Engineer: The target is a thiol-disulfide isomerase/thioredoxin from Bacillales.
Target sequence: MQEITSTELNQSLQEKESVALFVYTPMCGTCKLAARMLDIMHETLPTVPLYQININTAPALAEQWQVTSVPALLIFHRNELLERHYAIQSVGFLYDVLKPLA
Starting binder, a nanobody, numbered straight along the chain as shown: QVQLVESGGGVVQPGRSLRLSCAASGSDFIVLRMGWYRQAPGKQRELVASITRQDDLTNYADSVKGRFTISRDNSKNTMYLQMNSLKPEDTAVYYCYAIARILRGGRFTSLEDYWGQGTQVTVSS

The predicted pose of the binder on its target:
Amino acid sequence: MQEITSTELNQSLQEKESVALFVYTPMCGTCKLAARMLDIMHETLPTVPLYQININTAPALAEQWQVTSVPALLIFHRNELLERHYAIQSVGFLYDVLKPLA
Amino acid sequence: QVQLVESGGGVVQPGRSLRLSCAASGSDFIVLRMGWYRQAPGKQRELVASITRQDDLTNYADSVKGRFTISRDNSKNTMYLQMNSLKPEDTAVYYCYAIARILRGGRFTSLEDYWGQGTQVTVSS
Repeated sequence: MQEITSTELNQSLQEKESVALFVYTPMCGTCKLAARMLDIMHETLPTVPLYQININTAPALAEQWQVTSVPALLIFHRNELLERHYAIQSVGFLYDVLKPLA
Repeated sequence: QVQLVESGGGVVQPGRSLRLSCAASGSDFIVLRMGWYRQAPGKQRELVASITRQDDLTNYADSVKGRFTISRDNSKNTMYLQMNSLKPEDTAVYYCYAIARILRGGRFTSLEDYWGQGTQVTVSS
């Protein structure tokens, strides 16, 4: 997955109809498991705009989009947040969530 | 399939109020976000207000902030727009909008946009 900044996120939200954003911290074991599953999803669904951001590099993001825990998968549509997923359960779950964005 | 039905439009004098409603009906769906868009003659359709299912996160156009209030009742899949202090500039067709995940066998299968037919709001003396 591509690592992005808040500025790059804002640009993608304006350019693309849908964006998926993985929010993590480096010292988070459950984030590492989620990242492996999302890397599989990125290979499976290469047309889905799927990015990652280290929340420590974008502290305003948590307040703006009300992210209360990591790992989190945020689903944006037309520059607005649709969903926050904190329970990143399986590749099957992720496929169901991400496939409609392709 | 999901159907959106608007109600509550009409003709009112400046400074008065209207309340719009939009009900989502159908089977096997979860509404993720609902909103109101409006289109005046010769203008592009614009967002007025939206509300998310998850945390009631609201968004308002600057031109309606402080005058309009969006709310929802998830038990009825219904959204409301309270429009106070109406101005002639608010005259437009108001469209209900929703985005929903469609379920099949308890699993998400698609993400779909839905639009209502529109309800006219006219503010004139």
Every structure and every effect on binding discussed here is computed; none has been measured. The first edit is R33N, in CDR1. What does Arg33 touch in the parent, the best design so far, and in which direction is the edit predicted to push binding?

Analyst: The parent's binding pose is too uncertain to say what Arg33 touches. The predicted push is upward, by a plain margin, so R33N becomes the parent. Asn33 now hydrogen-bonds to the backbone of the target's Leu81 and rests against its Leu82. A likely reason is that a short polar side chain suits this spot better than a long charged one.

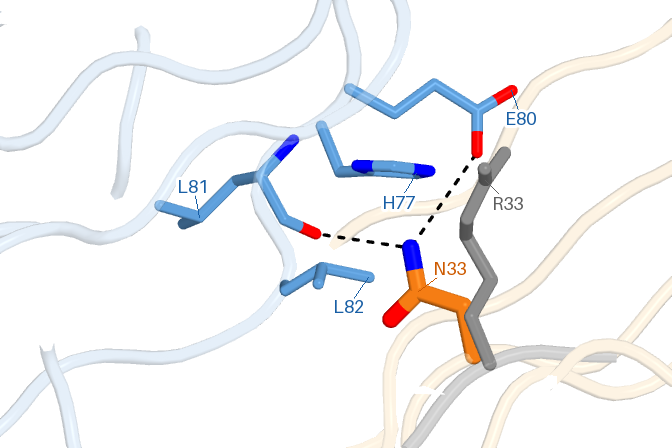
Close-up of R33N, with the old side chain gray, the new one orange and the target's His77, Glu80, Leu81 and Leu82 blue. Here and below, any dashes link polar atoms that lie close in one sampled model; only those that persist from model to model count as bonds in the text.

Engineer: Next is L111I, in CDR3. Leu111 lies against the target's Leu82. Does this edit do anything to predicted binding?

Analyst: Yes, it weakens it, and by a lot in the model. The parent stays. The mutant's pose can't be trusted, so there are no new contacts to read. Leucine and isoleucine are equally greasy and differ only in shape, so the contacts don't explain so large a loss.

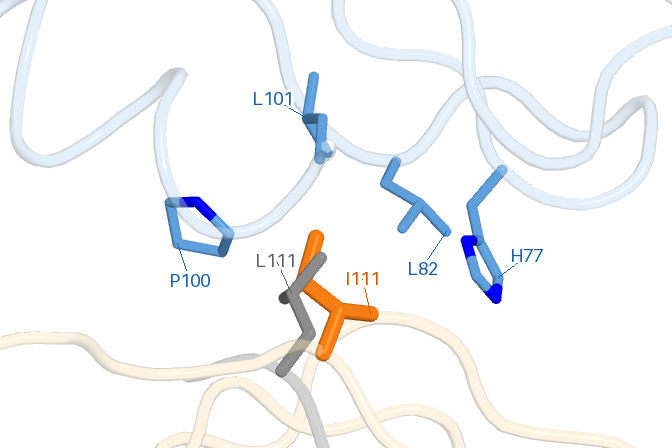
Close-up of L111I with the target's His77, Leu82, Pro100 and Leu101.

Engineer: Now L32A, in CDR1. Leu32 packs against the target's Leu82 and Glu83. Is the expected effect on affinity enhancing, neutral or detrimental?

Analyst: Detrimental, by a plain margin in the prediction, so the parent is unchanged. Ala32 has no reliably modelled contact. Alanine offers much less greasy surface than leucine, which probably costs the packing on Leu82.

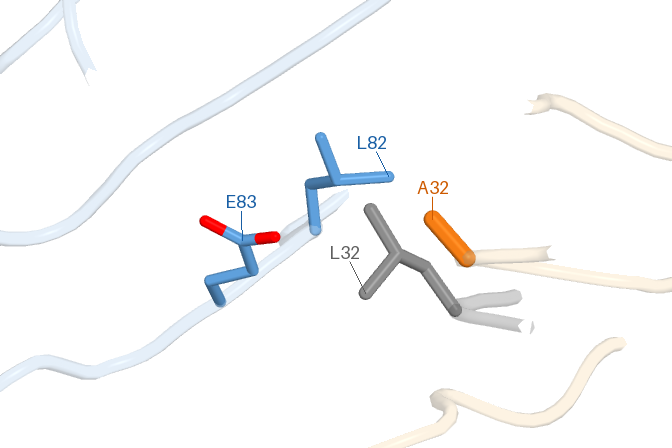
Close-up of L32A with the target's Leu82 and Glu83.

Engineer: The next mutant is N33Y/F108N. Asn33 holds the backbone of the target's Leu81 and touches Leu82, while Phe108, in CDR3, only grazes Asp96. Is the mutant predicted to bind more tightly or more loosely than the parent?

Analyst: More tightly, by a plain predicted margin, and both edits carry forward. Tyr33 hydrogen-bonds to the target's Glu80 and packs on Glu80 and Leu82. The binder's Tyr37 also gains a hydrogen bond to Glu80. Asn108 makes only a glancing approach to Lys99. Tyrosine can pair a polar group with a broad aromatic face, which plausibly suits an acid beside a leucine, but the two edits aren't separated.

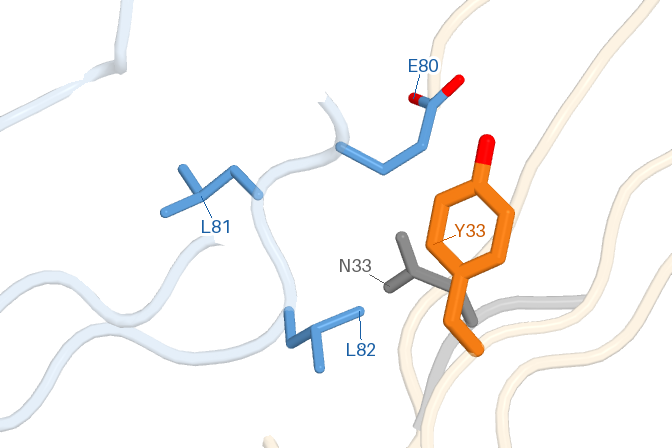
Close-up of N33Y with the target's Glu80, Leu81 and Leu82.

Engineer: Then L111A/D113S, both in CDR3. Leu111 now packs on the target's His77, Pro100 and Leu101 and shares a backbone-to-backbone hydrogen bond with Pro100. Asp113 packs on Arg78 and forms a salt bridge with it. Which way should binding move?

Analyst: Downward, and steeply, according to the prediction. The parent stays. Neither new residue has a dependable contact. The pair gives up greasy surface at 111 and a negative charge at 113, and either loss could matter; this mutant can't say which dominates.

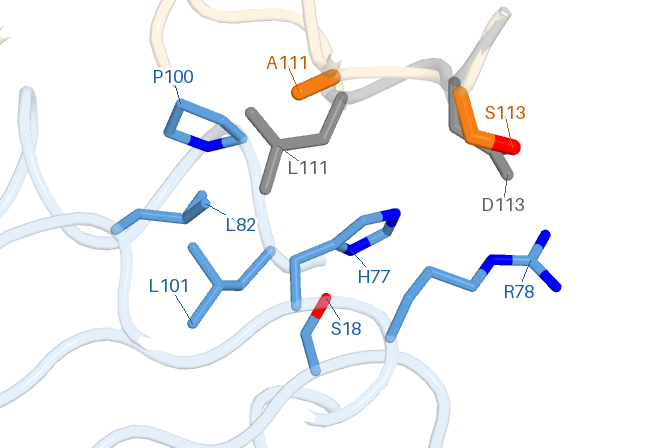
Close-up of L111A/D113S, the variant laid onto the earlier design's pose, with the target's Ser18, His77, Arg78, Leu82, Pro100 and Leu101.

Engineer: L32A comes up again, this time on the parent carrying Tyr33 and Asn108. Leu32 now only skims the target's Leu82 and Glu83. Does the edit change predicted binding at all?

Analyst: Yes, it strengthens it, by a plain margin in the model, and Ala32 joins the parent. Ala32 packs on Leu82, and the binder's Asn108 now packs on Pro100. The same edit was predicted to hurt earlier, when Leu32 was well engaged. Here the leucine had little contact to lose, so a smaller side chain may simply fit better beside Tyr33.

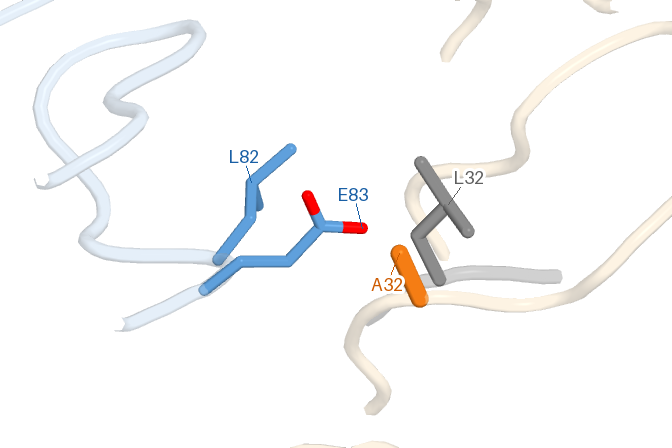
Close-up of L32A with the target's Leu82 and Glu83.

Engineer: Next, A32Y/D55R. Ala32 sits on the target's Leu82, and Asp55, in CDR2, forms a salt bridge with Arg84. How would you classify the predicted effect?

Analyst: Detrimental, and strongly so in the prediction; the parent holds. Tyr32 packs on Leu82 and Glu83, but Arg55 finds no lasting partner. The binder's Asp56 picks up Arg84 instead, while Arg101 loses its salt bridge with Glu83. Putting a positive charge near the target's arginine probably hurts, though Tyr32 may contribute.

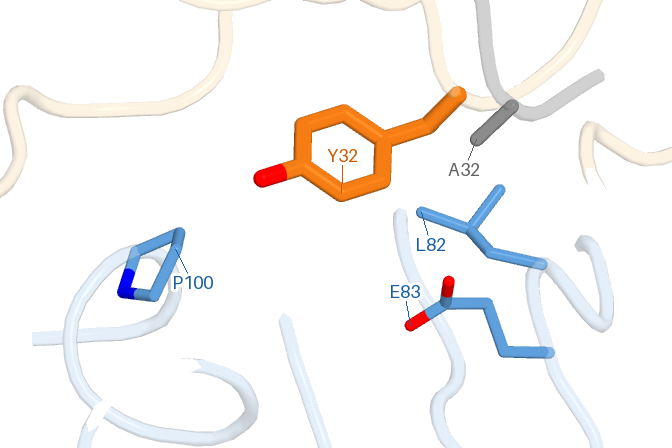
Close-up of A32Y with the target's Leu82, Glu83 and Pro100.

Engineer: Now L57F/L111I. Leu57, in CDR2, packs on the target's Gln66 and Arg84; Leu111 packs on His77, Leu82 and Leu101. Is this mutant expected to bind more tightly or more loosely?

Analyst: Neither; it is predicted to bind about as well, so the parent isn't replaced. Phe57 keeps both contacts and adds Leu81, and Ile111 keeps all of its own. Against that, the binder's Gln54 loses a hydrogen bond to His85, and Asp113 loses its packing on Arg78. These gains and losses may offset each other.

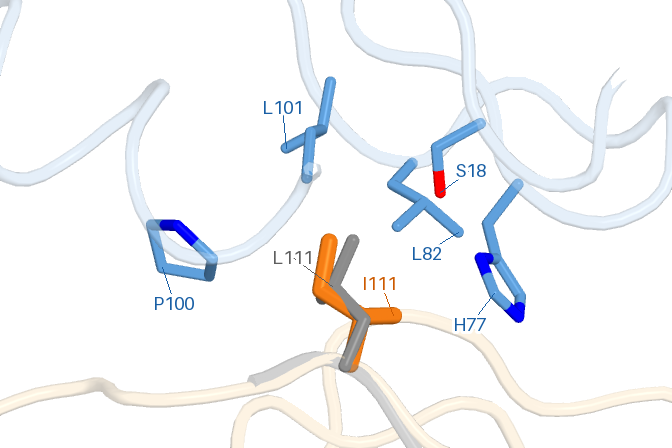
Close-up of L111I with the target's Ser18, His77, Leu82, Pro100 and Leu101.

Engineer: T52V is next, also in CDR2. Thr52 packs on the target's Leu82. In which direction does the prediction move?

Analyst: Downward, by a plain margin; the parent stays. Val52 still packs on Leu82, so the local contact doesn't explain the loss. Elsewhere, the binder's Arg101 loses its hydrogen bond to the backbone of Val97 and Asn108 comes off Pro100. Valine lacks threonine's hydroxyl, but its role here is unclear.

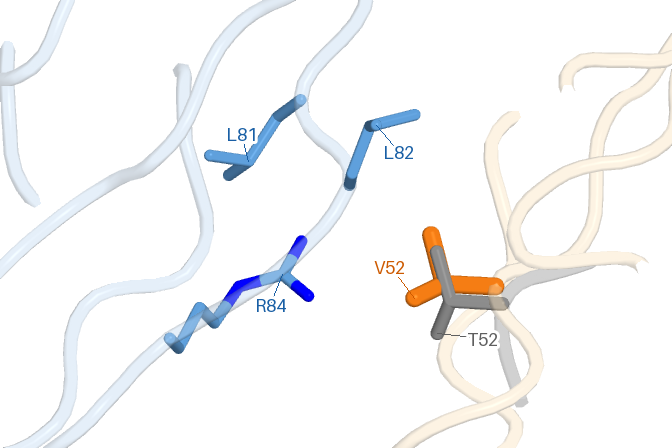
Close-up of T52V with the target's Leu81, Leu82 and Arg84.

Engineer: Y33R puts an arginine back at position 33. Tyr33 hydrogen-bonds to the target's Glu80 and packs on Glu80 and Leu82. Does the edit do anything to predicted binding?

Analyst: Yes, it weakens it, plainly, in the model. Tyr33 stays in the parent. Arg33 does form a salt bridge with Glu80, but it no longer packs on Leu82, and the binder's Tyr37 and Ile99 lose their contacts with Glu80. The likely lesson is that a matching charge doesn't make up for the lost aromatic surface.

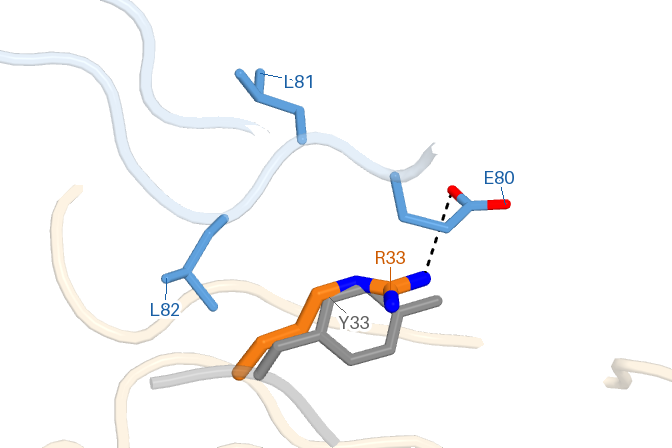
Close-up of Y33R with the target's Glu80, Leu81 and Leu82.

Engineer: D55S tests position 55 alone. Asp55 forms the salt bridge with the target's Arg84. Enhancing, neutral or detrimental, by prediction?

Analyst: Detrimental, by a large predicted margin, and the parent is kept. Ser55 has no stable contact with the target. The binder's Asp56 takes over the salt bridge to Arg84, yet Gln54 loses its hydrogen bonds to His85 and to the backbone of Arg84. Serine has no charge to offer Arg84, and the neighbour's substitute seems not to be enough.

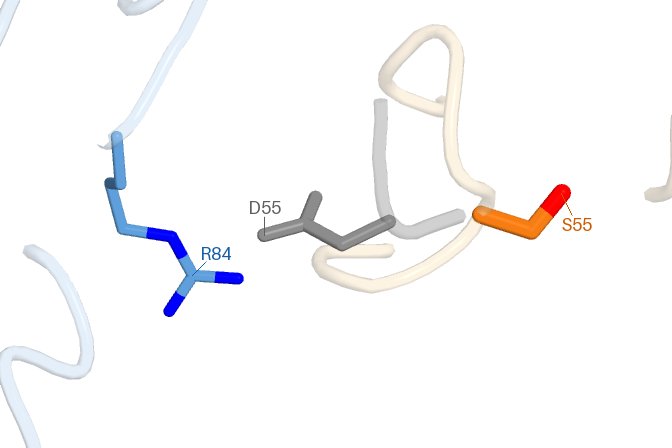
Close-up of D55S with the target's Arg84.

Engineer: L111Q swaps a greasy residue for a polar one. Leu111 packs on the target's His77, Leu82 and Leu101. Does the mutant come out tighter or looser than the parent?

Analyst: Much looser, in the prediction; the parent remains. Gln111 gains a hydrogen bond to Ser18 and touches His77, Pro100 and Leu101, but it loses Leu82. Placing a polar side chain among greasy neighbours is probably costly, and one new hydrogen bond doesn't appear to repay it.

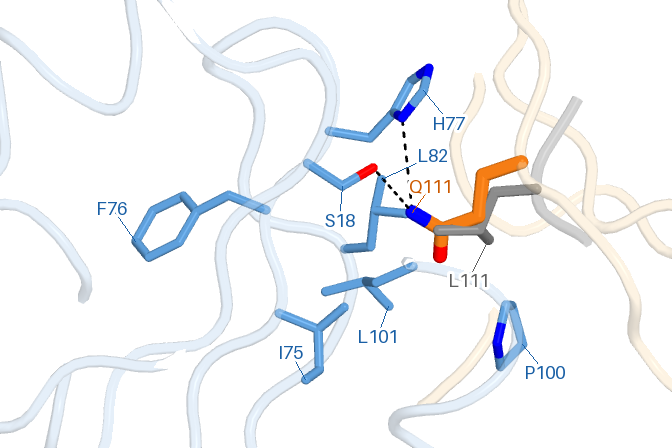
Close-up of L111Q with the target's Ser18, Ile75, Phe76, His77, Leu82, Pro100 and Leu101.

Engineer: D113V, then. Asp113 packs on the target's Arg78 and forms a salt bridge with it. Which way is binding expected to go?

Analyst: Sharply downward, on the computed evidence, so Asp113 stays. The mutant's pose is too uncertain to give contacts. Valine can't form a salt bridge with Arg78, which is the likeliest reason.

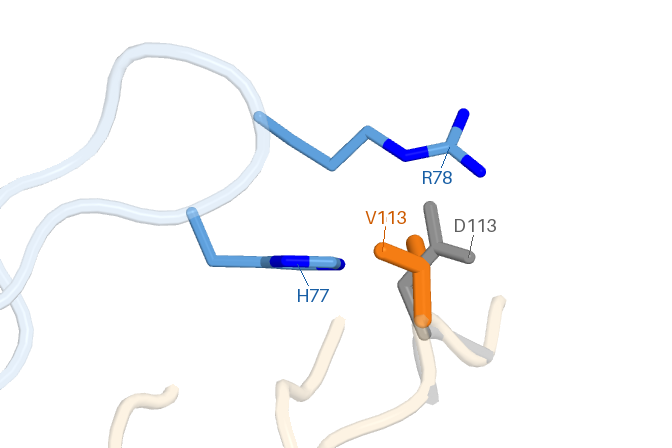
Close-up of D113V, the variant laid onto the earlier design's pose, with the target's His77 and Arg78.

Engineer: Next comes L57Y/L111H. Leu57 packs on the target's Gln66 and Arg84, and Leu111 on His77, Leu82 and Leu101. Any predicted effect on binding?

Analyst: Yes, a large weakening, as modelled; the parent is unchanged. Tyr57 keeps its packing and adds a hydrogen bond to the backbone of Gln64. His111 keeps His77 and Leu82 but loses Leu101. Histidine is more polar than leucine, which may be the problem, although the edits aren't tested apart.

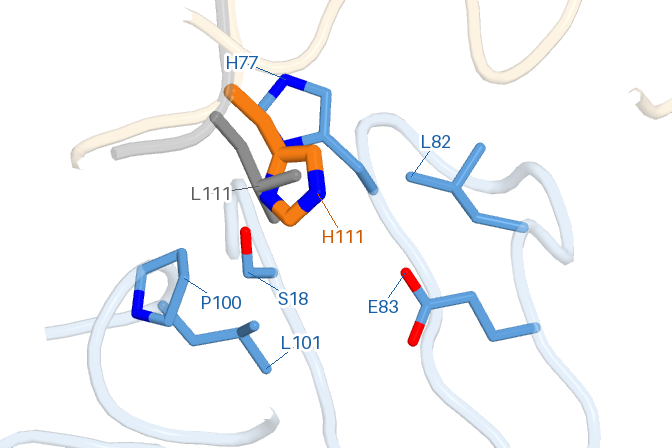
Close-up of L111H with the target's Ser18, His77, Leu82, Glu83, Pro100 and Leu101.

Engineer: L111P/D113E keeps a negative charge at 113. Leu111 and Asp113 have the same contacts as before: His77, Leu82 and Leu101 for one, Arg78 for the other. What class of effect is predicted?

Analyst: Detrimental, and again large in the prediction. The parent stays. Neither Pro111 nor Glu113 has a contact that can be relied on. Proline restricts the backbone, which may disturb the loop, but the longer acid could also be at fault.

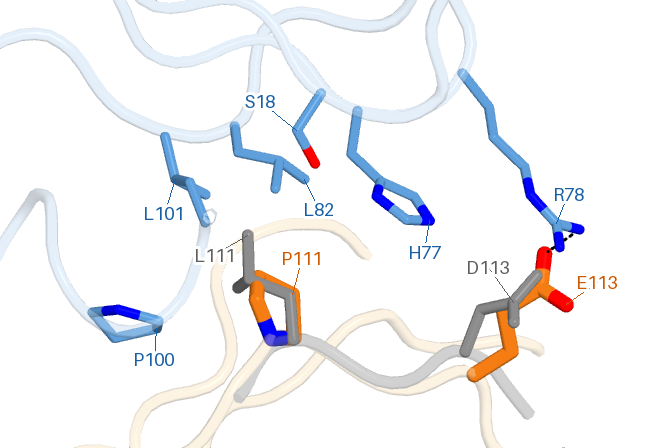
Close-up of L111P/D113E with the target's Ser18, His77, Arg78, Leu82, Pro100 and Leu101.

Engineer: Now L57I/L111I. The starting contacts are again Gln66 and Arg84 for Leu57, and His77, Leu82 and Leu101 for Leu111. Is tighter or looser binding predicted?

Analyst: Tighter, by a plain predicted margin, and both isoleucines enter the parent. Each keeps the contacts of the leucine it replaces, and the binder's Asn59 gains a hydrogen bond to Gln66. L57F/L111I was predicted neutral, so beside Ile111, isoleucine looks better than phenylalanine at 57. Perhaps the smaller side chain leaves room for Asn59.

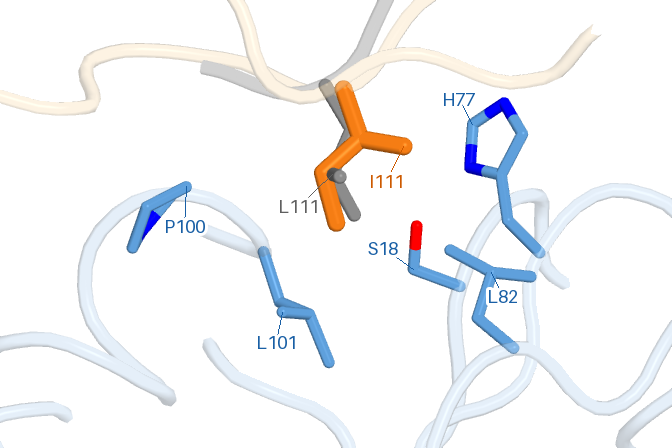
Close-up of L111I with the target's Ser18, His77, Leu82, Pro100 and Leu101.

Engineer: Q54Y/R101E is next. Gln54, in CDR2, packs on the target's Glu83 and hydrogen-bonds to His85 and the backbone of Arg84. Arg101, in CDR3, forms a salt bridge with Glu83 and hydrogen-bonds to the backbone of Val97. Where does predicted binding go?

Analyst: Far down; the parent is kept. The modelled pose is too unsure to assign contacts to either new residue. R101E sets a negative charge near Glu83, where repulsion is likely, but Q54Y may share the blame.

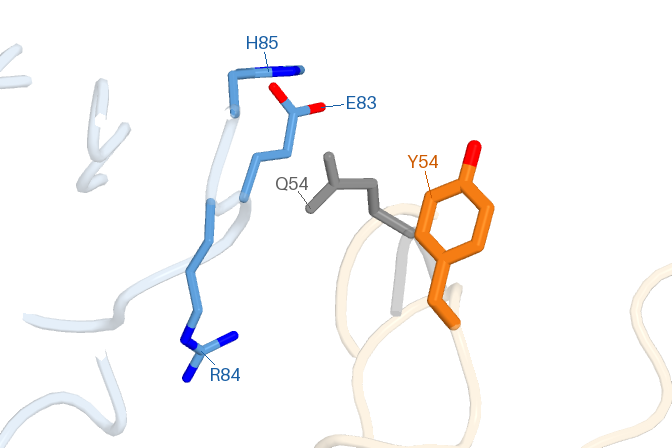
Close-up of Q54Y, the variant laid onto the earlier design's pose, with the target's Glu83, Arg84 and His85.

Engineer: Y33W/T109G tries another aromatic at 33. Tyr33 hydrogen-bonds to the target's Glu80 and packs on Glu80 and Leu82; Thr109, in CDR3, just brushes Pro100. Does this pair alter predicted binding?

Analyst: Yes, it weakens it greatly, by prediction, so the parent stands. Trp33 keeps every contact Tyr33 made. The losses are elsewhere: Tyr37 to Glu80, Thr52 to Leu82 and Gln54 to His85. Tryptophan's extra bulk may push neighbours away, and glycine may loosen the loop; the pair leaves that open.

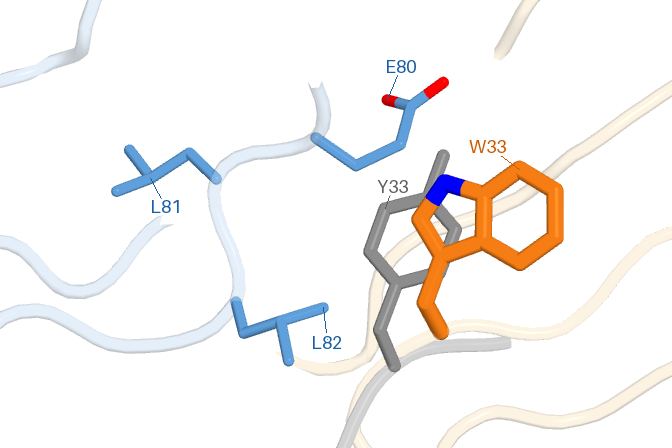
Close-up of Y33W with the target's Glu80, Leu81 and Leu82.

Engineer: D55S returns, now on the parent with Ile57 and Ile111. Asp55 still forms its salt bridge with the target's Arg84. Is the mutant expected to bind more tightly or more loosely?

Analyst: Much more loosely, in the model, as on the earlier parent. The parent stays. Ser55 again has no steady partner, and the binder's Ala32, Thr52 and Gln54 lose their packing on the target. Losing the charge opposite Arg84 remains the likeliest cause.

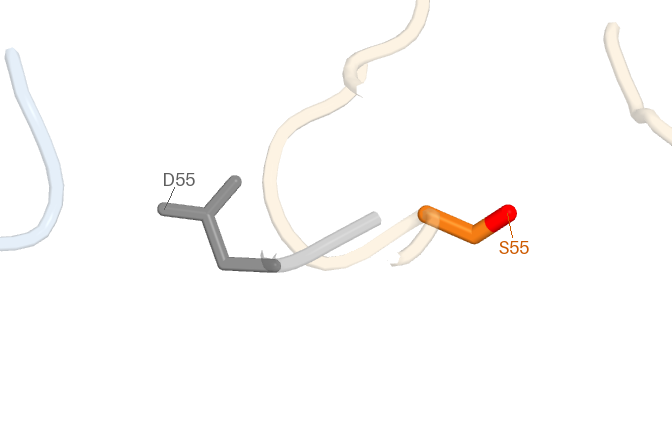
Close-up of D55S, the old binder laid onto the new pose, with no target residue close enough to be drawn.

Engineer: Which design is the overall best, then?

Analyst: The L57I/L111I mutant, which also carries Ala32, Tyr33 and Asn108. It is predicted to bind far better than the starting design, and its modelled pose is confident.
Final binder: QVQLVESGGGVVQPGRSLRLSCAASGSDFIVAYMGWYRQAPGKQRELVASITRQDDITNYADSVKGRFTISRDNSKNTMYLQMNSLKPEDTAVYYCYAIARILRGGRNTSIEDYWGQGTQVTVSS

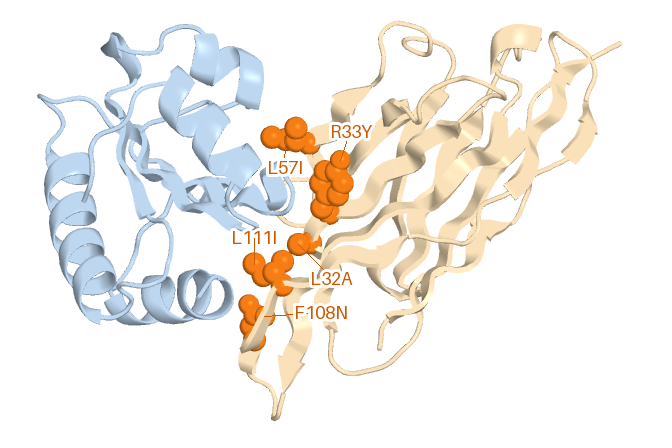
The whole final complex, with the target pale blue, the binder pale orange and the side chains that differ from the start shown as orange spheres.

Engineer: What does this target want from a binder?

Analyst: The predictions favor greasy and aromatic contacts around the target's Leu82, framed by well-placed charges.

At 33, they favor tyrosine, which serves both Glu80 and Leu82. Arginine gains a salt bridge but does worse, and tryptophan does much worse alongside T109G. At 111, they favor leucine or isoleucine against His77, Leu82 and Leu101. Isoleucine's value depends on context: alone on an early parent it fares far worse. Glutamine is strongly disfavored, as are the pairs containing alanine, histidine or proline.

Charge matters at the edges. Asp55 faces Arg84, and serine fails there twice. Asp113 faces Arg78, and valine fails there. Arg101 faces Glu83, and reversing its charge, together with Q54Y, goes badly, so Gln54 and Arg101 are best kept.

At 57, isoleucine over Gln66 and Arg84 looks better than phenylalanine when Ile111 is present. At 52, threonine is preferred to valine, for reasons the contacts don't show. At 32, alanine is favored only once Tyr33 and Asn108 are in place.

What to avoid, by these predictions, is a polar side chain at 111, the loss of an acid facing either arginine, and the assumption that one new hydrogen bond or salt bridge will repay lost packing on Leu82.